Editing a nanobody against a Paenibacillus YopX family protein

The starting design is a nanobody (VHH) modelled with all three binding loops against a YopX family protein from Paenibacillus. Every structure and outcome here comes from prediction rather than measurement, so real binding may differ.

Target sequence: MSREYKFRAWDGTEMYTPILADGKIYRCGRDFEDGNDAPHDNLMQYTGLKDKMGTGIYEGDILKVPDLYETPENTSMTYHNEIIRFSNCAFRLGNQLLCDYAEYVADECEVIGSKYTHPHLLKEGEGCSI

Starting nanobody: QVQLVESGGGLVQPGGSLRLSCAASGFTISSYVMGWYRQAPGKQRELVARFLYRGKTQYADSVKGRFTISGDNAKNTVYLQMNSLKPEDTAVYYCNAASRRSVLRGDGDEYWGQGTQVTVSS

A model of the two together, with the target as the first chain:
Amino acid sequence: MSREYKFRAWDGTEMYTPILADGKIYRCGRDFEDGNDAPHDNLMQYTGLKDKMGTGIYEGDILKVPDLYETPENTSMTYHNEIIRFSNCAFRLGNQLLCDYAEYVADECEVIGSKYTHPHLLKEGEGCSI
Amino acid sequence: QVQLVESGGGLVQPGGSLRLSCAASGFTISSYVMGWYRQAPGKQRELVARFLYRGKTQYADSVKGRFTISGDNAKNTVYLQMNSLKPEDTAVYYCNAASRRSVLRGDGDEYWGQGTQVTVSS
């Protein structure tokens, strides 16, 4: 099968699947017909990769990543969070190219939110009430 | 106690070969991202070769096809085979062990060896 090119967008409240036409994005078919385009600054690209649960990984997603210490003596794994970024013409996992870690994210990482839905996962020591 | 001990450096003529070894103690090399870096006088330390995941490897462009990183888990040792050596390969070569957090964020566990000098001159 050919790779599917997909986008996700944030409207301030919800994620939605945008319609892309004529260099603009639209929330739905009615908005497209009416010429009511949406801002581009909340658009997120699909990376083409899935996490260990089969969840598609998008720009702006937050991944739970193992810190390491897999030895027979280590029975407790610790984790940290990484955001998926697009910079310098490539998707990034932390300071590294995401493409170099494609199998790693599929085997060991889990999407746990995004910068829009779970901004608190990017800050240490701050509590959140929902 | 964590230790990384490099060996195998020395003086070699251009076109020659050397094999560096990095013996690790205090941890299991399979638990860390193992790699080799080098630093020439007056220059910043640069990546030469490292493991990525499941034995996949990353090389600096300047050494691709000439250098090979490998490991022996039973001996807890990592190697750098250096072939077709050039004067510009002259540097102190360092073994490095980094947690995935250190590689991705720069703030995790990371250990360095003392370095071994490689000199390529006629």

Numbering runs sequentially along each chain, not by an antibody scheme. In CDR1, Tyr32 rests on the target's Leu68. CDR2 faces an acidic helical stretch of the target, with Tyr53 lying along it, Arg54 and Lys56 forming salt bridges to its Asp107 and Glu103, and Arg50 reaching nearby Gln96. CDR3 begins with Arg100, paired with the target's Glu108, and continues across the target's His80, Glu82, Leu93 and Asn95. Each step edits the incumbent, the best design so far, and is judged against it.

Step 1 combines Arg50Ala and Tyr53Ser in CDR2, which are expected to weaken the complex greatly. Arg50 hydrogen-bonds to the target's Gln96, while Tyr53 lies against the target's Glu103, Tyr104 and Asp107 and hydrogen-bonds to its Asp107 and Glu108. The short replacements probably cannot reach these partners, but the variant has no reliable pose, and neither edit can be singled out.

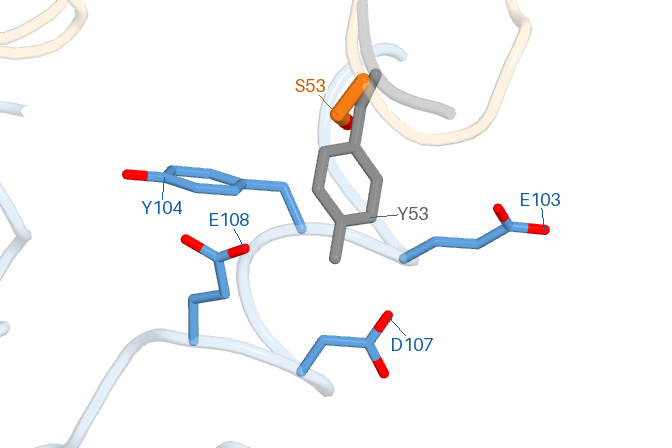
Tyr53Ser overlaid on the incumbent's pose near target Glu103, Tyr104, Asp107 and Glu108, with the old side chain gray, the new one orange and target residues blue. Here and below, any dashes link polar atoms that lie close in one sampled model; the text counts only contacts that most of the models share.

Swap in Tyr53Val alone in step 2, and the nanobody ends up a far weaker predicted binder. The model cannot place it with confidence. Valine is hydrophobic but has neither a broad ring nor a hydroxyl, which suggests that the target's helix needs more than a small greasy contact.

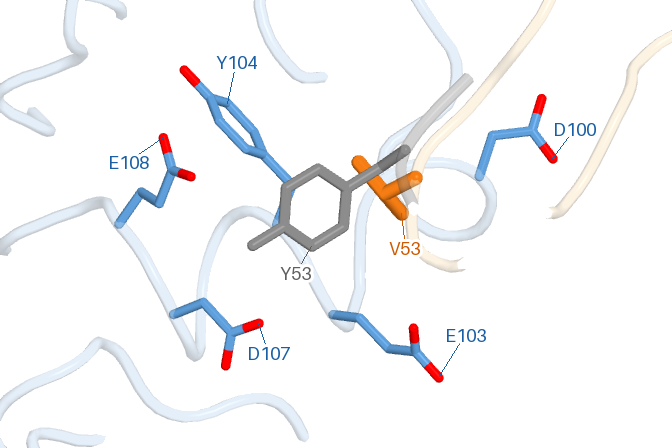
Tyr53Val overlaid on the incumbent's pose near target Glu103, Tyr104, Asp107 and Glu108.

In step 3, Arg54Tyr within CDR2 strongly disfavors predicted binding. Arginine forms a salt bridge with the target's Asp107, which neutral tyrosine cannot reproduce. No dependable pose emerges, so the lost charge pairing is only a likely cause.

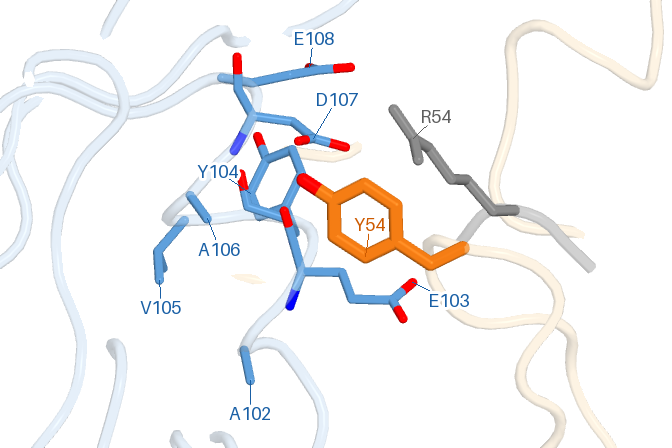
Arg54Tyr overlaid on the incumbent's pose near target Asp107 and Glu108.

Step 4 tries Arg101Tyr in CDR3, and the complex is expected to weaken sharply. The arginine rests on the target's His80, and the variant's placement is uncertain. A rigid, neutral ring may be a poor substitute for a long, flexible cation here.

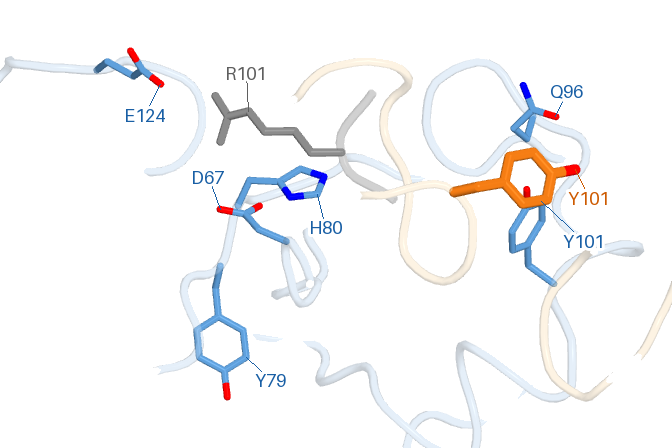
Arg101Tyr overlaid on the incumbent's pose near target Asp67, Tyr79 and His80.

With Ser31Thr in step 5, the nanobody becomes a stronger predicted binder. This CDR1 serine only grazes the target's Leu68, Tyr69 and Thr71, whereas threonine settles against its Tyr69. The added methyl group plausibly improves the fit while preserving a hydroxyl. Although the binder's Arg100 slips off the target's Leu68, Thr31 joins the incumbent.

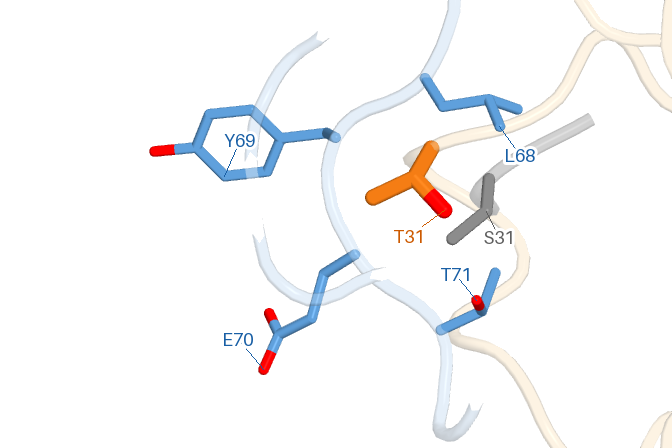
Ser31Thr beside target Leu68, Tyr69 and Thr71.

In step 6, Arg100Trp and Val103Asn within CDR3 heavily disfavor modelled binding. In the incumbent, Arg100 leans on the target's Tyr104, and Val103 meets the target's Gln96 through packing and a backbone hydrogen bond. Tryptophan may be too bulky or asparagine too polar, but paired edits without a trustworthy pose cannot tell us which.

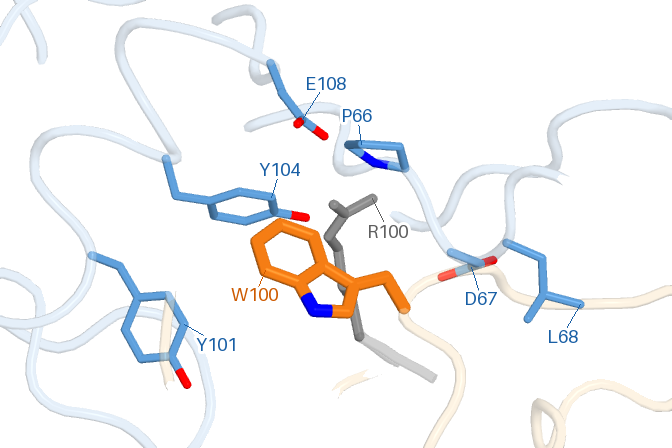
Arg100Trp overlaid on the incumbent's pose near target Leu68, Tyr101 and Tyr104.

Step 7 makes Arg100Leu, which is expected to strengthen the complex greatly. Where arginine packs only against the target's Tyr104, leucine nestles among its Tyr69, Tyr101 and Tyr104 and makes a backbone-to-backbone hydrogen bond with its Asp67. A compact hydrocarbon seems to suit these rings better than a charged group.

CDR1 gains too: Thr31 bonds backbone to backbone with the target's Tyr69 and touches its Thr71, and Val33 meets the same tyrosine. The binder's Tyr53 lets go of the target's Glu108. Leu100 is carried forward alongside Thr31.

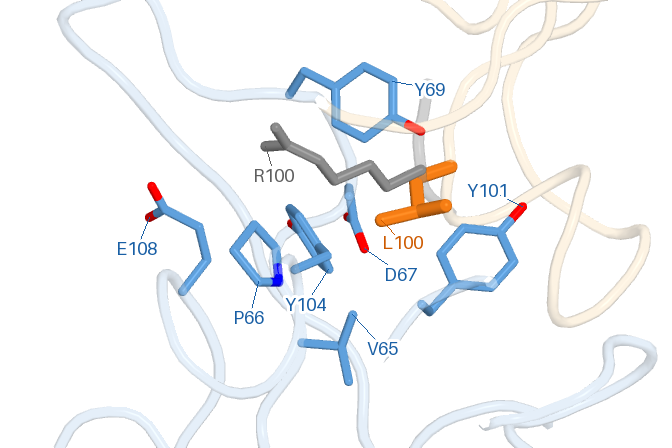
Arg100Leu among target Asp67, Tyr69, Tyr101 and Tyr104.

Swap in Val33Leu in step 8, and the design is predicted to bind more weakly. Both side chains pack from CDR1 onto the target's Tyr69, and the binder's Arg105 even gains a salt bridge to the target's Glu126. These contacts do not explain the decline.

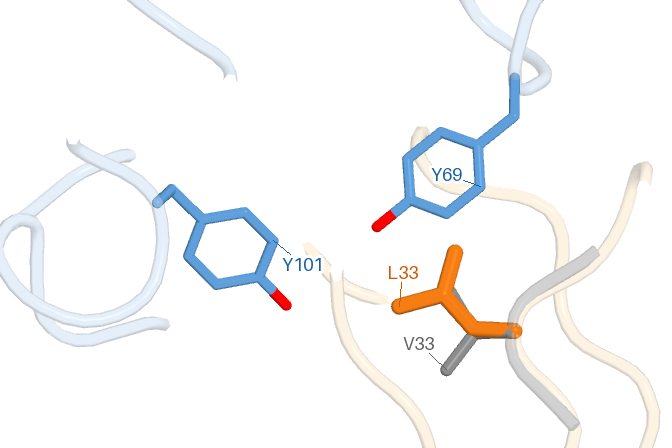
Val33Leu beside target Tyr69 and Tyr101.

In step 9, Arg50His in CDR2 and Leu100Arg in CDR3 strongly disfavor predicted binding. Histidine loses the hydrogen bond to the target's Gln96 and finds no lasting partner. The restored arginine keeps the backbone bond to the target's Asp67 but misses its Tyr101. The binder's Arg101, which in the incumbent now holds the target's Asp67 by a salt bridge and a backbone bond, loses both. The reversal agrees with step 7, though histidine may share the blame.

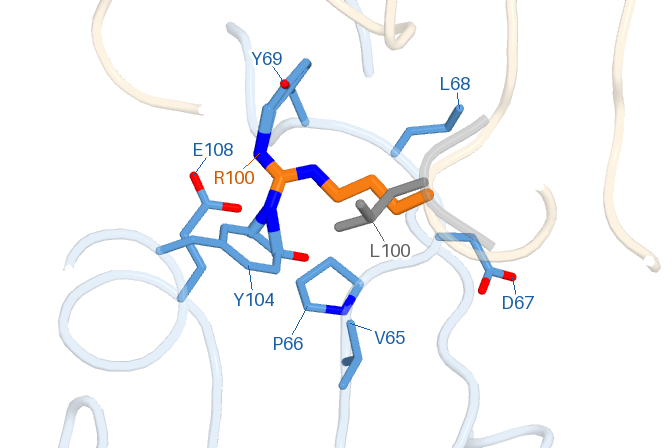
Leu100Arg near target Asp67, Tyr69 and Tyr104.

Step 10 introduces Tyr53Gly, which is expected to weaken the complex. By now this tyrosine touches the target's Tyr69 as well as the helix, whereas glycine merely brushes the target's Leu68. The binder's Leu52 and Arg54 find new contacts, but its Tyr32 and Val33 lose theirs. As with valine, the missing ring and hydroxyl probably account for the loss.

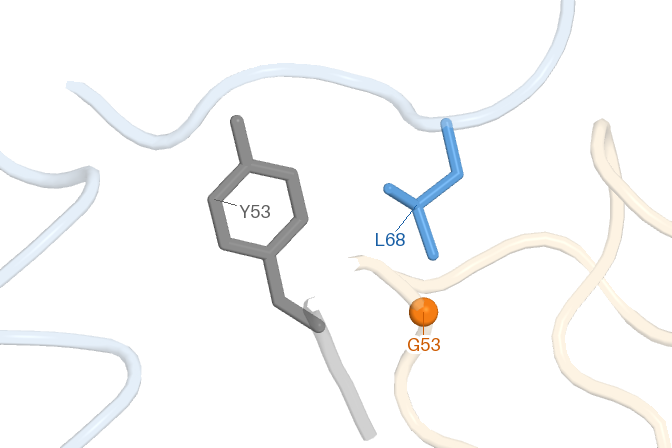
Tyr53Gly near target Leu68, with the incumbent overlaid on the new pose.

Put Val33Thr and Leu104Asp into the binder in step 11, and its predicted binding falls steeply, with no credible pose. Both edits make a hydrophobic contact polar: Val33 sits on the target's Tyr69, and Leu104, in CDR3, on the target's Glu82, Leu93 and Gln96. Aspartate could also be repelled by that glutamate, although the two edits' effects cannot be separated.

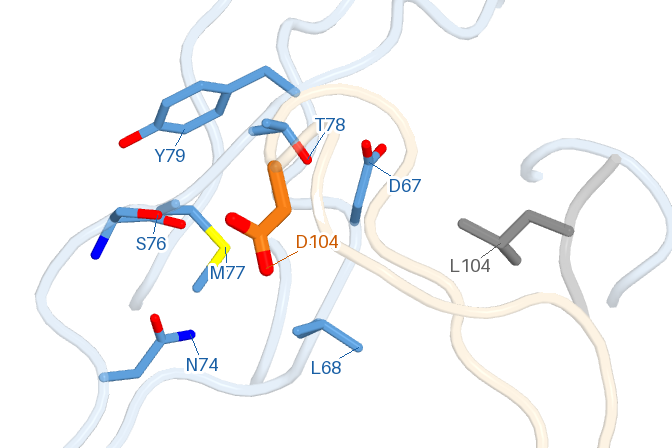
Leu104Asp overlaid on the incumbent's pose, with target Asp67, Leu68, Met77 and Tyr79 drawn.

In step 12, Arg54Lys and Leu104Asp within the binding loops greatly disfavor modelled binding. The nanobody shifts, and lysine pairs with the target's Glu108 instead of its Asp107. Aspartate finds the target's Arg85 but abandons leucine's packing and the backbone bonds to the target's Asn95, while CDR1 loses much of its hold. New salt bridges apparently do not make up for the displaced fit.

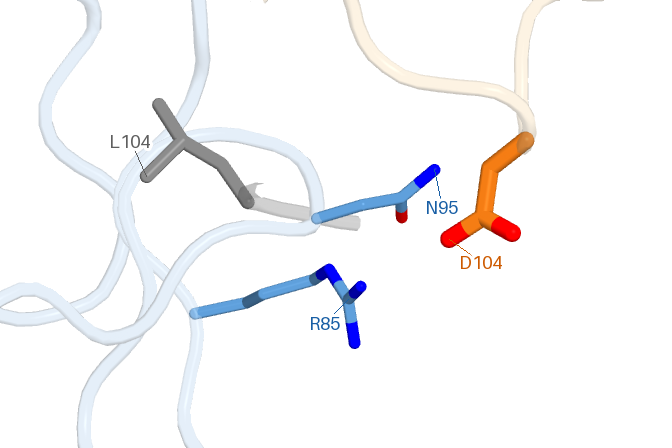
Leu104Asp near target Arg85 and Asn95, with the incumbent overlaid on the new pose.

Step 13 tests Arg50Gly, and a much weaker complex is expected. The hydrogen bond to the target's Gln96 disappears, and despite some new packing elsewhere, the binder's Thr31, Tyr32 and Val33 all lose contacts. This lone edit suggests that arginine's long reach helps position the whole nanobody, consistent with the alanine and histidine variants.

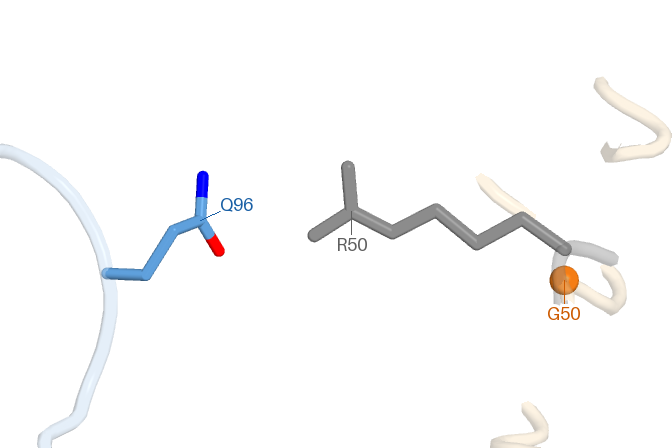
Arg50Gly near target Gln96.

Swap Leu100Ile and Arg101Lys into CDR3 in step 14, and the result is a weaker predicted binder. Isoleucine keeps the backbone bond to the target's Asp67 and adds packing on its Asp67 and Leu68, but leaves its Tyr101. Lysine still touches the target's Asp67 and His80, yet lacks arginine's salt bridge and backbone bond. Either change could be responsible, so even conservative substitutions deserve care.

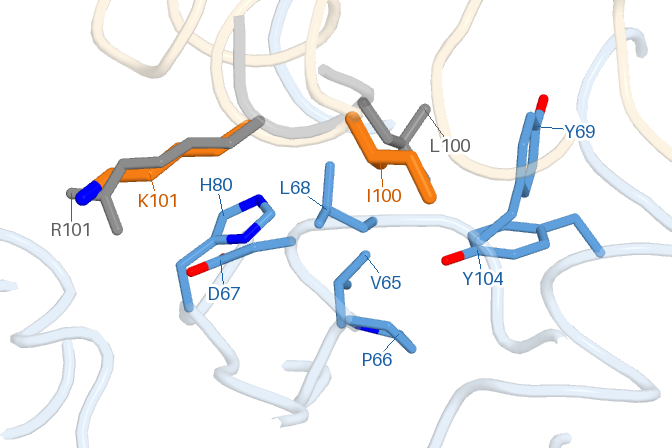
Leu100Ile and Arg101Lys near target Asp67, Leu68, Tyr69, His80 and Tyr104.

In step 15, Arg101His within CDR3 strongly disfavors predicted binding. Histidine stays against the target's His80 but loses all contact with its Asp67, and the pose moves. Taken with tyrosine and lysine, this suggests that the position needs arginine's combination of reach, charge and hydrogen-bonding capacity.

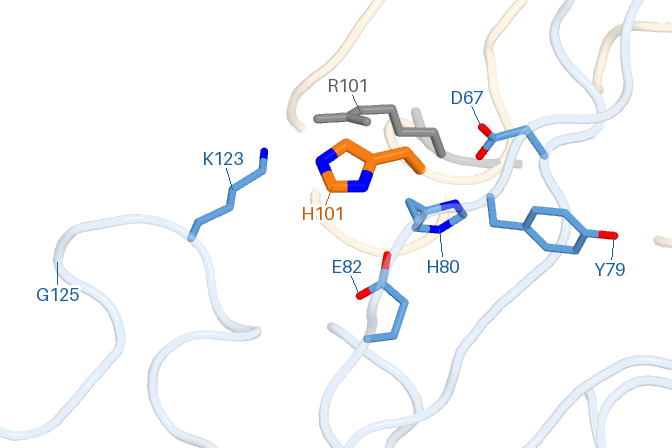
Arg101His near target Asp67, Tyr79 and His80.

Step 16 pairs Tyr32Arg in CDR1 with Ser99Ala in CDR3, and they are expected to weaken the complex greatly. Tyrosine covers the target's Leu68, and serine only skims its Asp67 and Leu68. Both replacements pack on the target's Tyr69 instead, while the binder's Thr31 and Val33 lose their hold on it. Together the edits seem to displace better contacts than they create.

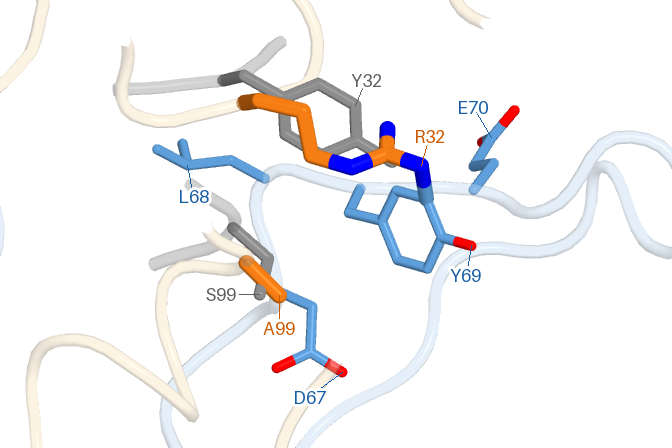
Tyr32Arg and Ser99Ala near target Asp67, Leu68 and Tyr69.

With Leu104Phe and Arg105Ser in step 17, the nanobody ends up a stronger predicted binder. Phenylalanine retains leucine's packing and backbone bonds while also reaching the target's Val65 and Tyr101. Serine gives up arginine's packing on the target's His80 and Glu82 and its hydrogen bond to the backbone of the target's Asn81. The binder's Leu100 trades the target's Tyr101 for its Asp67 and Leu68. The larger ring plausibly fills the patch better, though neither edit is tested alone. Both are kept.

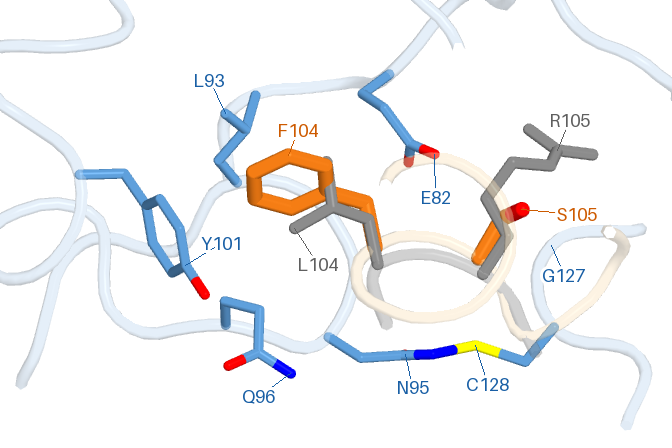
Leu104Phe and Arg105Ser near target Glu82, Leu93, Asn95, Gln96 and Tyr101.

This design is the best overall, carrying Ser31Thr, Arg100Leu, Leu104Phe and Arg105Ser. Its interface is modelled with confidence, and it is predicted to bind far better than the start.

Final nanobody: QVQLVESGGGLVQPGGSLRLSCAASGFTISTYVMGWYRQAPGKQRELVARFLYRGKTQYADSVKGRFTISGDNAKNTVYLQMNSLKPEDTAVYYCNAASLRSVFSGDGDEYWGQGTQVTVSS

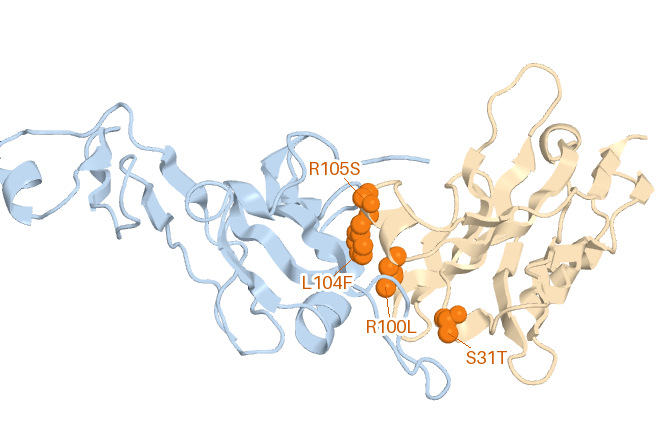
The final complex, with the target pale blue, the binder pale orange and side chains that differ from the start as orange spheres.

Against this target, the predictions favor hydrophobic packing framed by well-placed polar contacts. In CDR3, they favor leucine at binder position 100 beside the target's Tyr69 and Tyr104, arginine at 101 for the target's Asp67, and a large hydrophobic residue at 104 over the target's Leu93, with phenylalanine doing best when accompanied by Ser105. In CDR2, they favor Tyr53 on the helix, Arg54 facing the target's Asp107 and Arg50 reaching the target's Gln96. In CDR1, they favor Thr31, Tyr32 and Val33 fitted around the target's loop from Leu68 to Thr71.

The predictions argue against shortening binder residues 50 or 53, replacing the arginines at 54 or 101 with rings, enlarging Val33 to leucine, or restoring arginine at 100. Both designs with aspartate at 104 also fare poorly, so a new salt bridge appears to be a poor trade when it costs close packing and backbone hydrogen bonds.